# Fitting a helical minibinder to a response regulator receiver

A phenylalanine stands where a short loop runs into the last helix of our target, a response regulator receiver from Saccharophagus degradans. Its large, oily ring is conspicuous between its neighbours in the chain, an aspartate and an asparagine.

The target sequence: MSVDKRFVVLIVDDDADDVFLARAAAQQAGIPVELISVENGDELYGFLNQKGRYAGVRRPDLILLDLNMPVIDGRQVLQELKQPDGEFRSIPIVVHTTSGSPDDVKFCYEAGANSYLVKSADFNQLKSAMDNLLKYWFVTVYHP

The starting design, a 63-residue minibinder: SKLERQKELFKRLQGVWETLLEKYDAAREAGDERGARIYHNMQYDVALKLSAVKARIEEYRAQ

Folding the sequences together gives this model.
């Protein structure tokens, strides 16, 4: 894949501090990506359907999805995106959330999440996780 | 608690600042002026956020 073509990573998370930290980690990672964030399901749907201010923006190559959002539960978003025959089901989804609940982990993998990361309290751990995530999906494996 | 969450955020932001300093130093050593400017600007943004979080911590302690 050409180095000039940047992968698009979409962060779905309503916590501005977590978005800031994830952006800082990705900007320090070795794989350059375009980072876009949305705060809820309505913005996510607008982005994916290229509506309004998202007209002409490329479809994301990977989604980082938080579960705990106040308007629309990330679990519902995951189910909607991974529907059988759904338009967006081939986009890799990595859950990145504060929940370490075994029930949430099991639910997300059964619903079609590609991986599940618990948000770290330590920035160096977040930086390492982000670097590993980007290298795995955009260098190591064939991207769908 | 709100206080404990802000203390945790402050520590995470300090980590960001420290890693950016390492990147800035490396860019300067390599003669990469553009990279050094980028990391310096990011440190400035983090410093503003650190100041805001510190103010919230002091506010919660005063309750």
């Amino acid at each position: 894949m050409s180095v000039d073509k940047r992968f698009v990573v979409l962060i779905v998370d309503d916590d501005a501090d977590d978005v800031f930290l994830a952006r800082a980690a990705a900007q320090q990672a070795g794989i350059p990506v375009e980072l876009i964030s949305v705060e809820n399901g309505d913005e996510l749907y607008g982005f994916l359907n290229q509506k309004g201010r998202y007209a002409g923006v490329r479809r994301p190559d990977l989604i980082l999805l938080d579960l705990n959002m106040p308007v629309i539960d990330g679990r519902q978003v995951l189910q909607e995106l991974k529907q059988p025959d759904g338009e967006f089901r081939s986009i890799p989804i990595v859950v990145h959330t504060t929940s370490g609940s075994p029930d949430d982990v099991k639910f997300c993998y059964e619903a079609g999440a590609n991986s599940y990361l618990v948000k770290s309290a330590d920035f160096n751990q977040l930086k390492s996780a982000m670097d590993n995530l980007l290298k795995y999906w955009f260098v190591t494996v064939y991207h769908p | 608690s709100k206080l404990e969450r802000q203390k945790e955020l402050f520590k995470r932001l300090q980590g960001v600042w420290e890693t950016l300093l390492e990147k800035y130093d490396a860019a300067r050593e390599a003669g990469d002026e553009r990279g050094a400017r980028i990391y310096h600007n990011m440190q400035y943004d983090v410093a503003l956020k650190l100041s805001a979080v510190k103010a919230r911590i002091e506010e919660y302690r005063a309750q």

Every structure and binding outcome here is a prediction, with no experimental measurement behind it. Each step applies one or more mutations to the parent, meaning the best design so far. Mutations are always in the binder, which starts out with no reliably predicted position on the target.

## Step 1: K49→Y

Carrying K49→Y, the modelled complex appears less stable than the parent's. The mutation replaces a flexible, positively charged side chain on the binder's second helix with an aromatic ring. Neither version docks convincingly, so no particular contact can be blamed. The lysine stays.

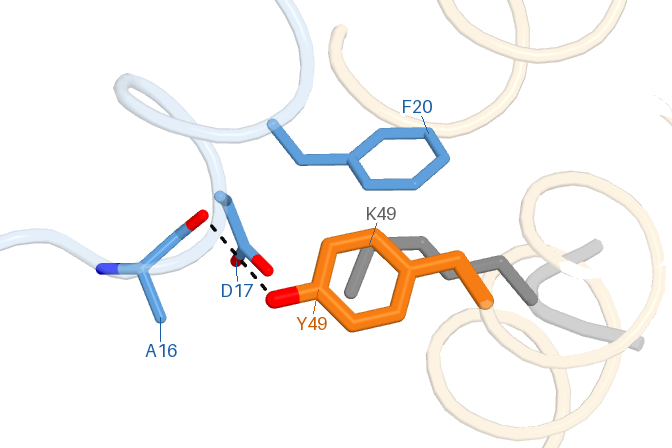
K49→Y, with the old side chain in gray, the new one in orange and target residues A16, D17 and F20 in blue. These views use one predicted model apiece and draw its polar contacts as dashes; the text follows the consensus of the predictions, so the two can differ.

## Step 2: T19→Q

Predicted binding by the T19→Q variant trails that of the parent. Glutamine keeps this first-helix position polar but holds its hydrogen-bonding groups farther from the backbone. With the binder's placement uncertain before and after, the cause of the loss is unclear. Threonine is kept.

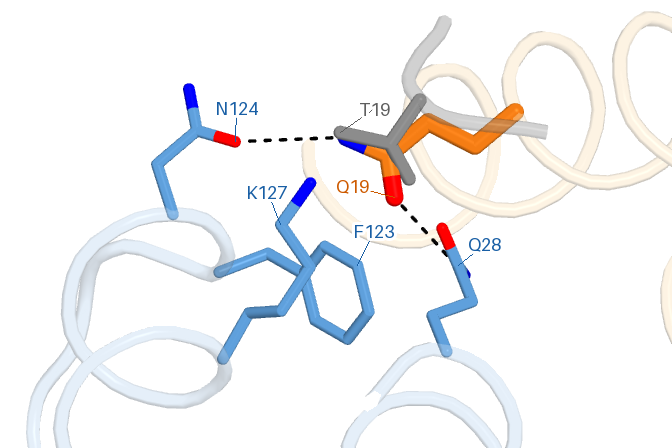
T19→Q, shown with target residues Q28, F123, N124 and K127.

## Step 3: L20→F

It would seem that L20→F leaves predicted affinity lower. Both side chains are hydrophobic, but phenylalanine puts a larger, stiffer shape on the first helix. There is no dependable interface to explain the result, and the mutation is dropped.

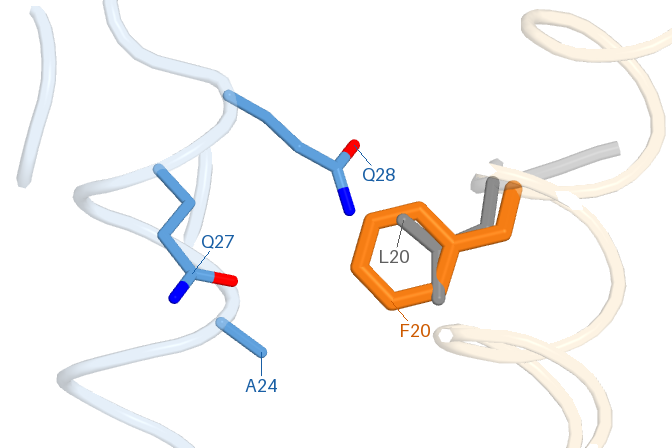
L20→F, shown with target residues A24, Q27 and Q28.

## Step 4: E8→Q/L9→P

The computed binding outcome for E8→Q/L9→P, compared with the parent, is a loss. Proline lacks the backbone hydrogen that a helix relies on, so it may distort the first helix. However, a negative charge disappears next door at the same time, and no trustworthy contacts help separate the effects. Neither mutation is kept.

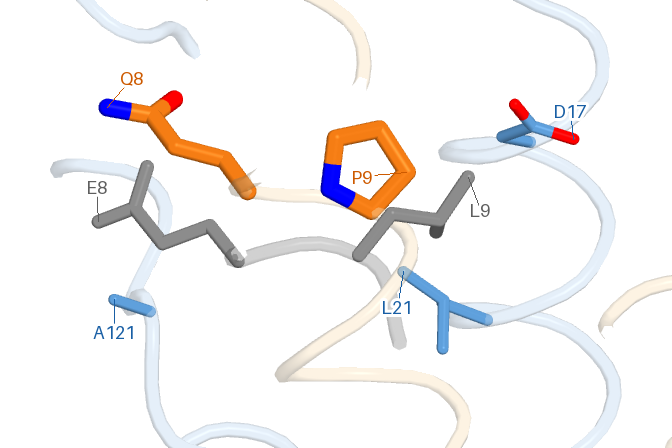
E8→Q/L9→P, shown with target residues D17, L21 and A121.

## Step 5: K49→S

With K49→S, the predicted complex looks less stable than the parent's, and its geometry remains uncertain. A small polar residue has now lost where a large aromatic one did, which suggests that lysine's charge or reach matters. The parent is unchanged.

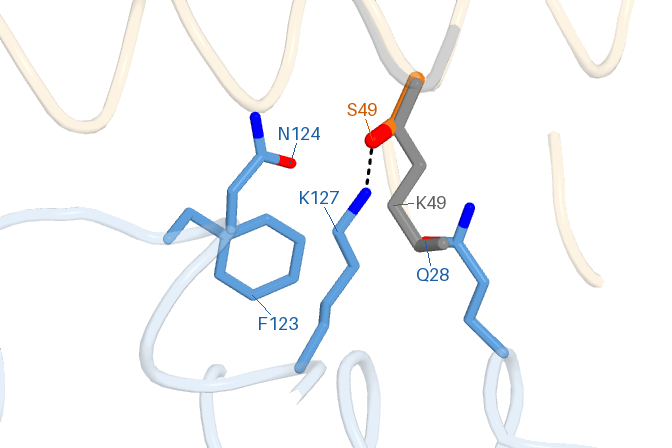
K49→S, with the old binder laid onto the new pose and target residues Q28, F123, N124 and K127 drawn.

## Step 6: V16→A/V46→L

Modelled binding by the V16→A/V46→L variant resembles that of the parent. One hydrophobic side chain shrinks on the first helix while another grows on the second, and the docking stays unresolved. The mutations could each be neutral, or they could cancel. The pair is set aside.

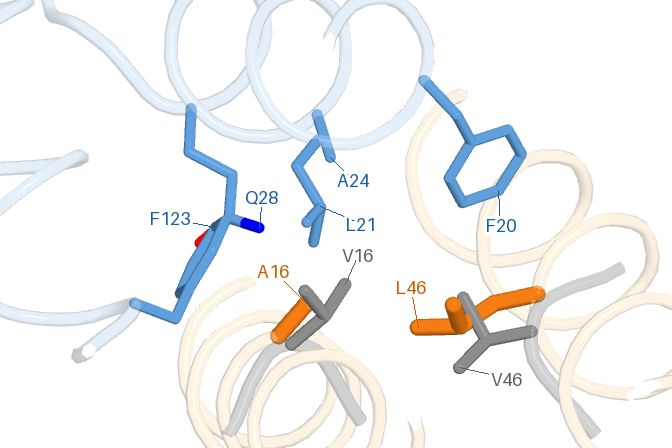
V16→A/V46→L, shown with target residues F20, L21, A24, Q28 and F123.

## Step 7: T19→H

T19→H seems to leave the expected affinity lower. Histidine, like glutamine, is larger than threonine, so this first-helix position may prefer a compact residue. Without a credible binding mode, that is only an inference. Threonine stays.

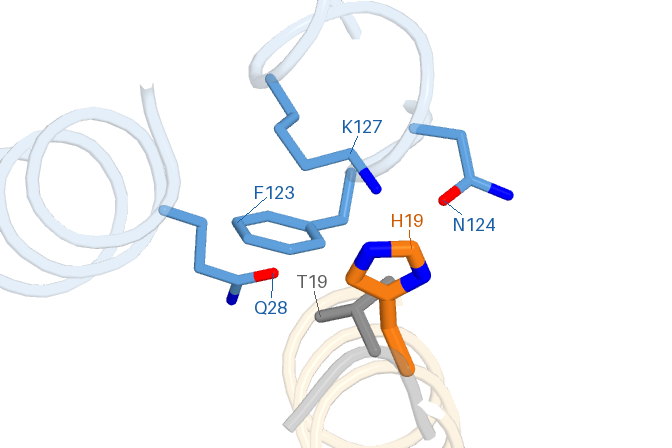
T19→H, shown with target residues Q28, F123, N124 and K127.

## Step 8: K49→N

Against the parent, K49→N comes out as a loss in predicted binding. Asparagine is polar, but like tyrosine and serine it has no positive charge. That fits a role for the charge, although the models are too uncertain to identify a partner. The starting design remains the parent.

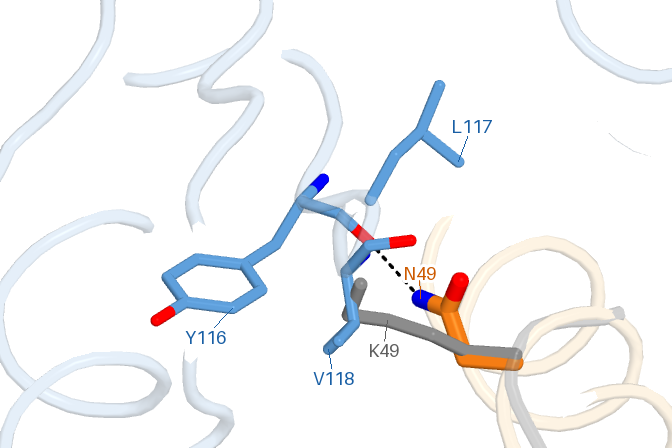
K49→N, with the old binder laid onto the new pose and target residues Y116, L117 and V118 drawn.

## Step 9: Y44→G

Carrying Y44→G, the modelled complex appears more stable than the parent's. The binder now sits definitely enough for its contacts to be read, yet the new glycine on its second helix has no lasting contact with the target.

Direct contacts therefore do not explain the gain, and glycine is usually a poor helix former. Perhaps removing the bulky ring lets the helices settle differently. This variant becomes the parent.

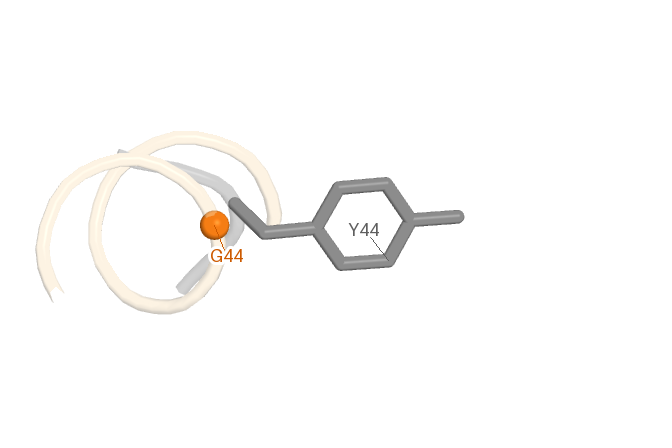
Y44→G, with no target residue close enough to be drawn.

## Step 10: R12→M

Predicted binding by the R12→M variant far surpasses that of the parent. The arginine, on the first helix, forms a salt bridge with target D18 and rests against target L21 and A121. Methionine gives up the bridge, keeps those neighbours and also nestles against target S120, D122 and F123, the phenylalanine at the end of the loop. Elsewhere, binder R5 gains a salt bridge with target D15, and binder E8 meets target A121.

The likely reason is that a flexible, uncharged side chain suits the greasy surface between target L21 and F123 better than arginine's charged tip does. A salt bridge can be worth trading when its surroundings are hydrophobic. Methionine is carried forward.

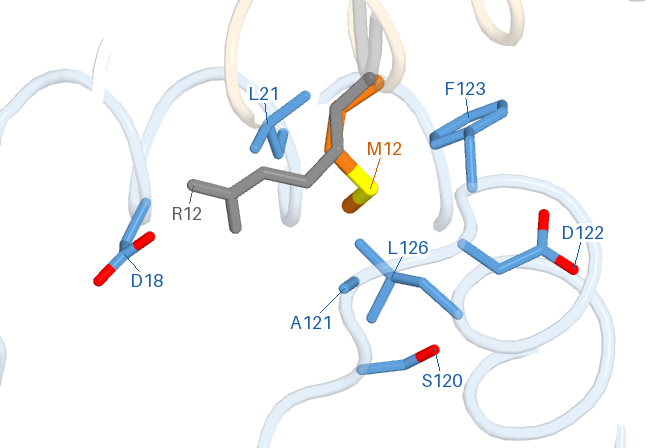
R12→M, shown with target residues D18, L21, S120, A121, D122, F123 and L126.

## Step 11: L9→Q/L20→F

It would seem that L9→Q/L20→F leaves computed affinity about where it was. Glutamine at binder position 9 lies against target D17 and L21, as the leucine does, and adds hydrogen bonds to target D15 and D18. Farther along the first helix, phenylalanine only grazes target Q28, which the parent's L20 leans on.

Binder R5 exchanges its salt bridge to target D15 for contact with target K119 and a hydrogen bond to the backbone of target S120. Binder L13 reaches target L21, while binder T19 loses its hydrogen bond to target Q28 and its contact with target F123. These gains and losses plausibly offset each other, and the parent stays.

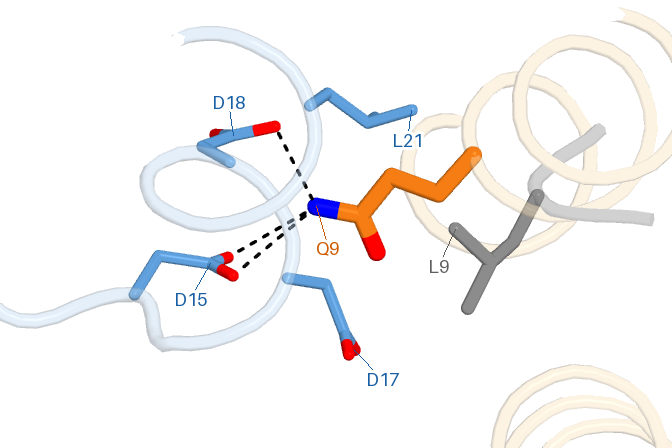
L9→Q, shown with target residues D15, D17, D18 and L21.

## Step 12: V16→T/K49→A

The predicted binding outcome for V16→T/K49→A is a loss relative to the parent. In the parent, binder V16 touches target A24 and F123, while binder K49 pairs with target D17 and lies along target F20. Neither replacement holds a steady contact, and the binder sits differently on the target.

Lysine suits its spot, offering a charged tip to the aspartate and a hydrocarbon stem to the ring. Removing it could be costly, but so could introducing threonine's hydroxyl at a hydrophobic contact. The effects cannot be separated, and both mutations are dropped.

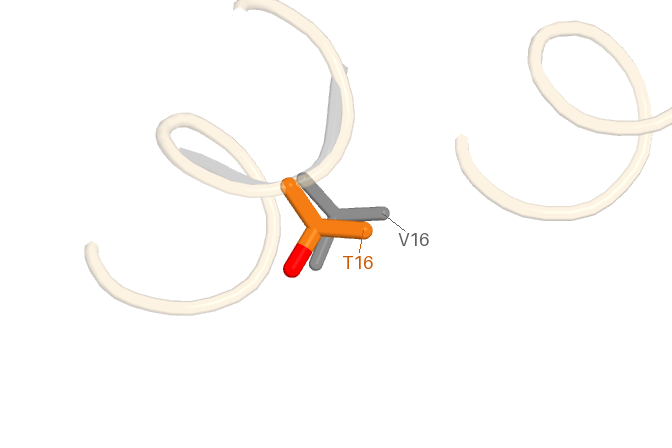
V16→T, with the old binder laid onto the new pose and no target residue near enough to be drawn.

## Step 13: V16→A

With V16→A, the computed complex appears more stable than the parent's. Alanine keeps the contact with target F123 but no longer reaches target A24. On the second helix, binder M42 now meets that A24, and binder I38 meets target Q27.

Trimming the first helix may let the second lie closer to the target. The same mutation brought no gain in step 6, but there it came with V46→L in a parent with no settled placement. This time alanine is carried forward.

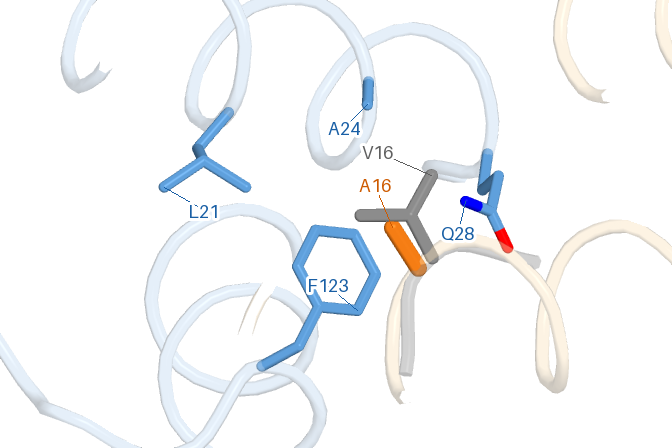
V16→A, shown with target residues L21, A24, Q28 and F123.

## Step 14: L20→R

Binding by the L20→R variant is predicted to trail that of the parent. Leucine's snug contact with target Q28 gives way to a backbone hydrogen bond with the same residue. Binder A16 also gains a backbone hydrogen bond with that glutamine and binder M42 touches it, but binder I38 loses target Q27.

New hydrogen bonds need not mean a better interface, since polar groups must shed water to form them. Here they may not repay the lost packing. Leucine stays.

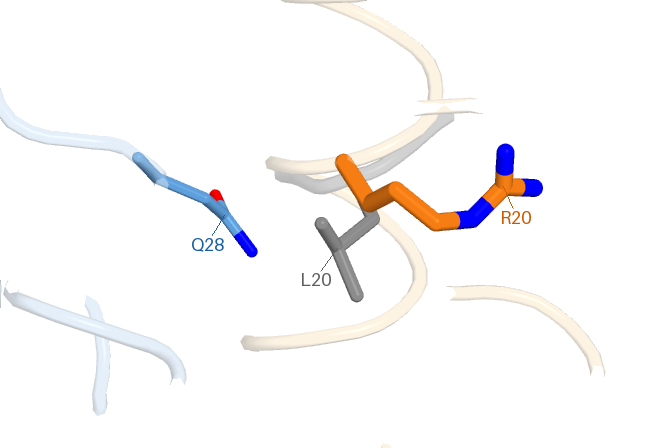
L20→R, shown with target residue Q28.

## Step 15: G15→N/D45→N

G15→N/D45→N appears to leave modelled affinity lower. On the first helix, asparagine presses against target F123, which glycine only brushes. On the second, position 45 lies against target F20 both before and after. Binder K49 adds close contact with target D17, while binder M12 slips away from target S120.

The added bulk may disturb the methionine's seat, or the lost negative charge may matter. The contacts do not decide between these, and neither mutation is kept.

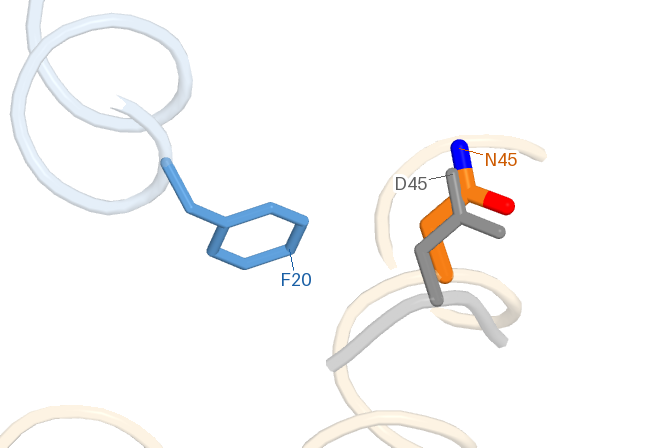
D45→N, shown with target residue F20.

## Step 16: K23→S/Y39→F

Compared with the parent, the predicted binding outcome for K23→S/Y39→F is a gain. On the first helix, the lysine touches target Q28 and hydrogen-bonds to its backbone. Serine also touches and hydrogen-bonds to that glutamine, using a much shorter side chain. On the second helix, phenylalanine keeps tyrosine's contact with target Q28 and adds target Q27.

Both mutations remove material, which may allow a closer fit around these glutamines, though neither can be credited alone. Both are kept.

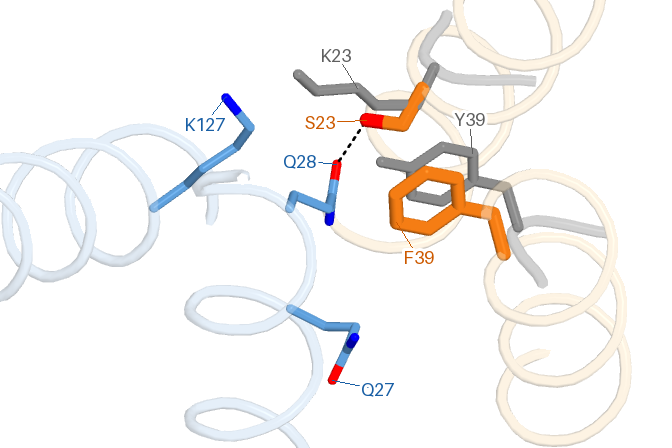
K23→S/Y39→F, shown with target residues Q27, Q28 and K127.

## The resulting design

The best design overall carries R12→M/V16→A/K23→S/Y39→F/Y44→G. It is predicted to bind far better than the start, and its interface is modelled with confidence.

Its sequence: SKLERQKELFKMLQGAWETLLESYDAAREAGDERGARIFHNMQGDVALKLSAVKARIEEYRAQ

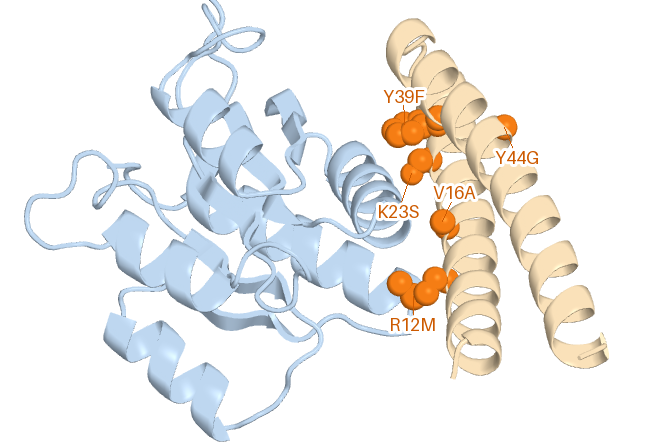
The whole final complex, with the target in pale blue, the binder in pale orange and the side chains that differ from the start as orange spheres.

## What this target wants from a binder

The predictions favor a hydrophobic centre. Methionine at binder position 12, the source of the largest gain, fits among target L21, F123, L126 and the loop from S120 to D122. A small alanine at binder position 16 meets target F123, with binder M42 covering target A24 and Q27. Binder L13, D45, V46 and K49 gather around target F20.

At the acidic edge, they favor long, positive side chains: binder R5 pairs with target D15 and D18, and binder K49 with target D17, which binder L9 also touches. At the other end, compact hydroxyl residues at binder positions 19 and 23 hydrogen-bond to target Q28, while the nonpolar binder residues L20, I38 and F39 lie against the target's Q27 and Q28 patch.

The predictions argue against replacing the binder's K49, putting arginine at 12, enlarging 19 or 20, or keeping tyrosine at 44, where glycine does better without any steady target contact. Proline at 9, threonine at 16 and asparagine at 15 or 45 also deserve caution, although each was tried only alongside another mutation.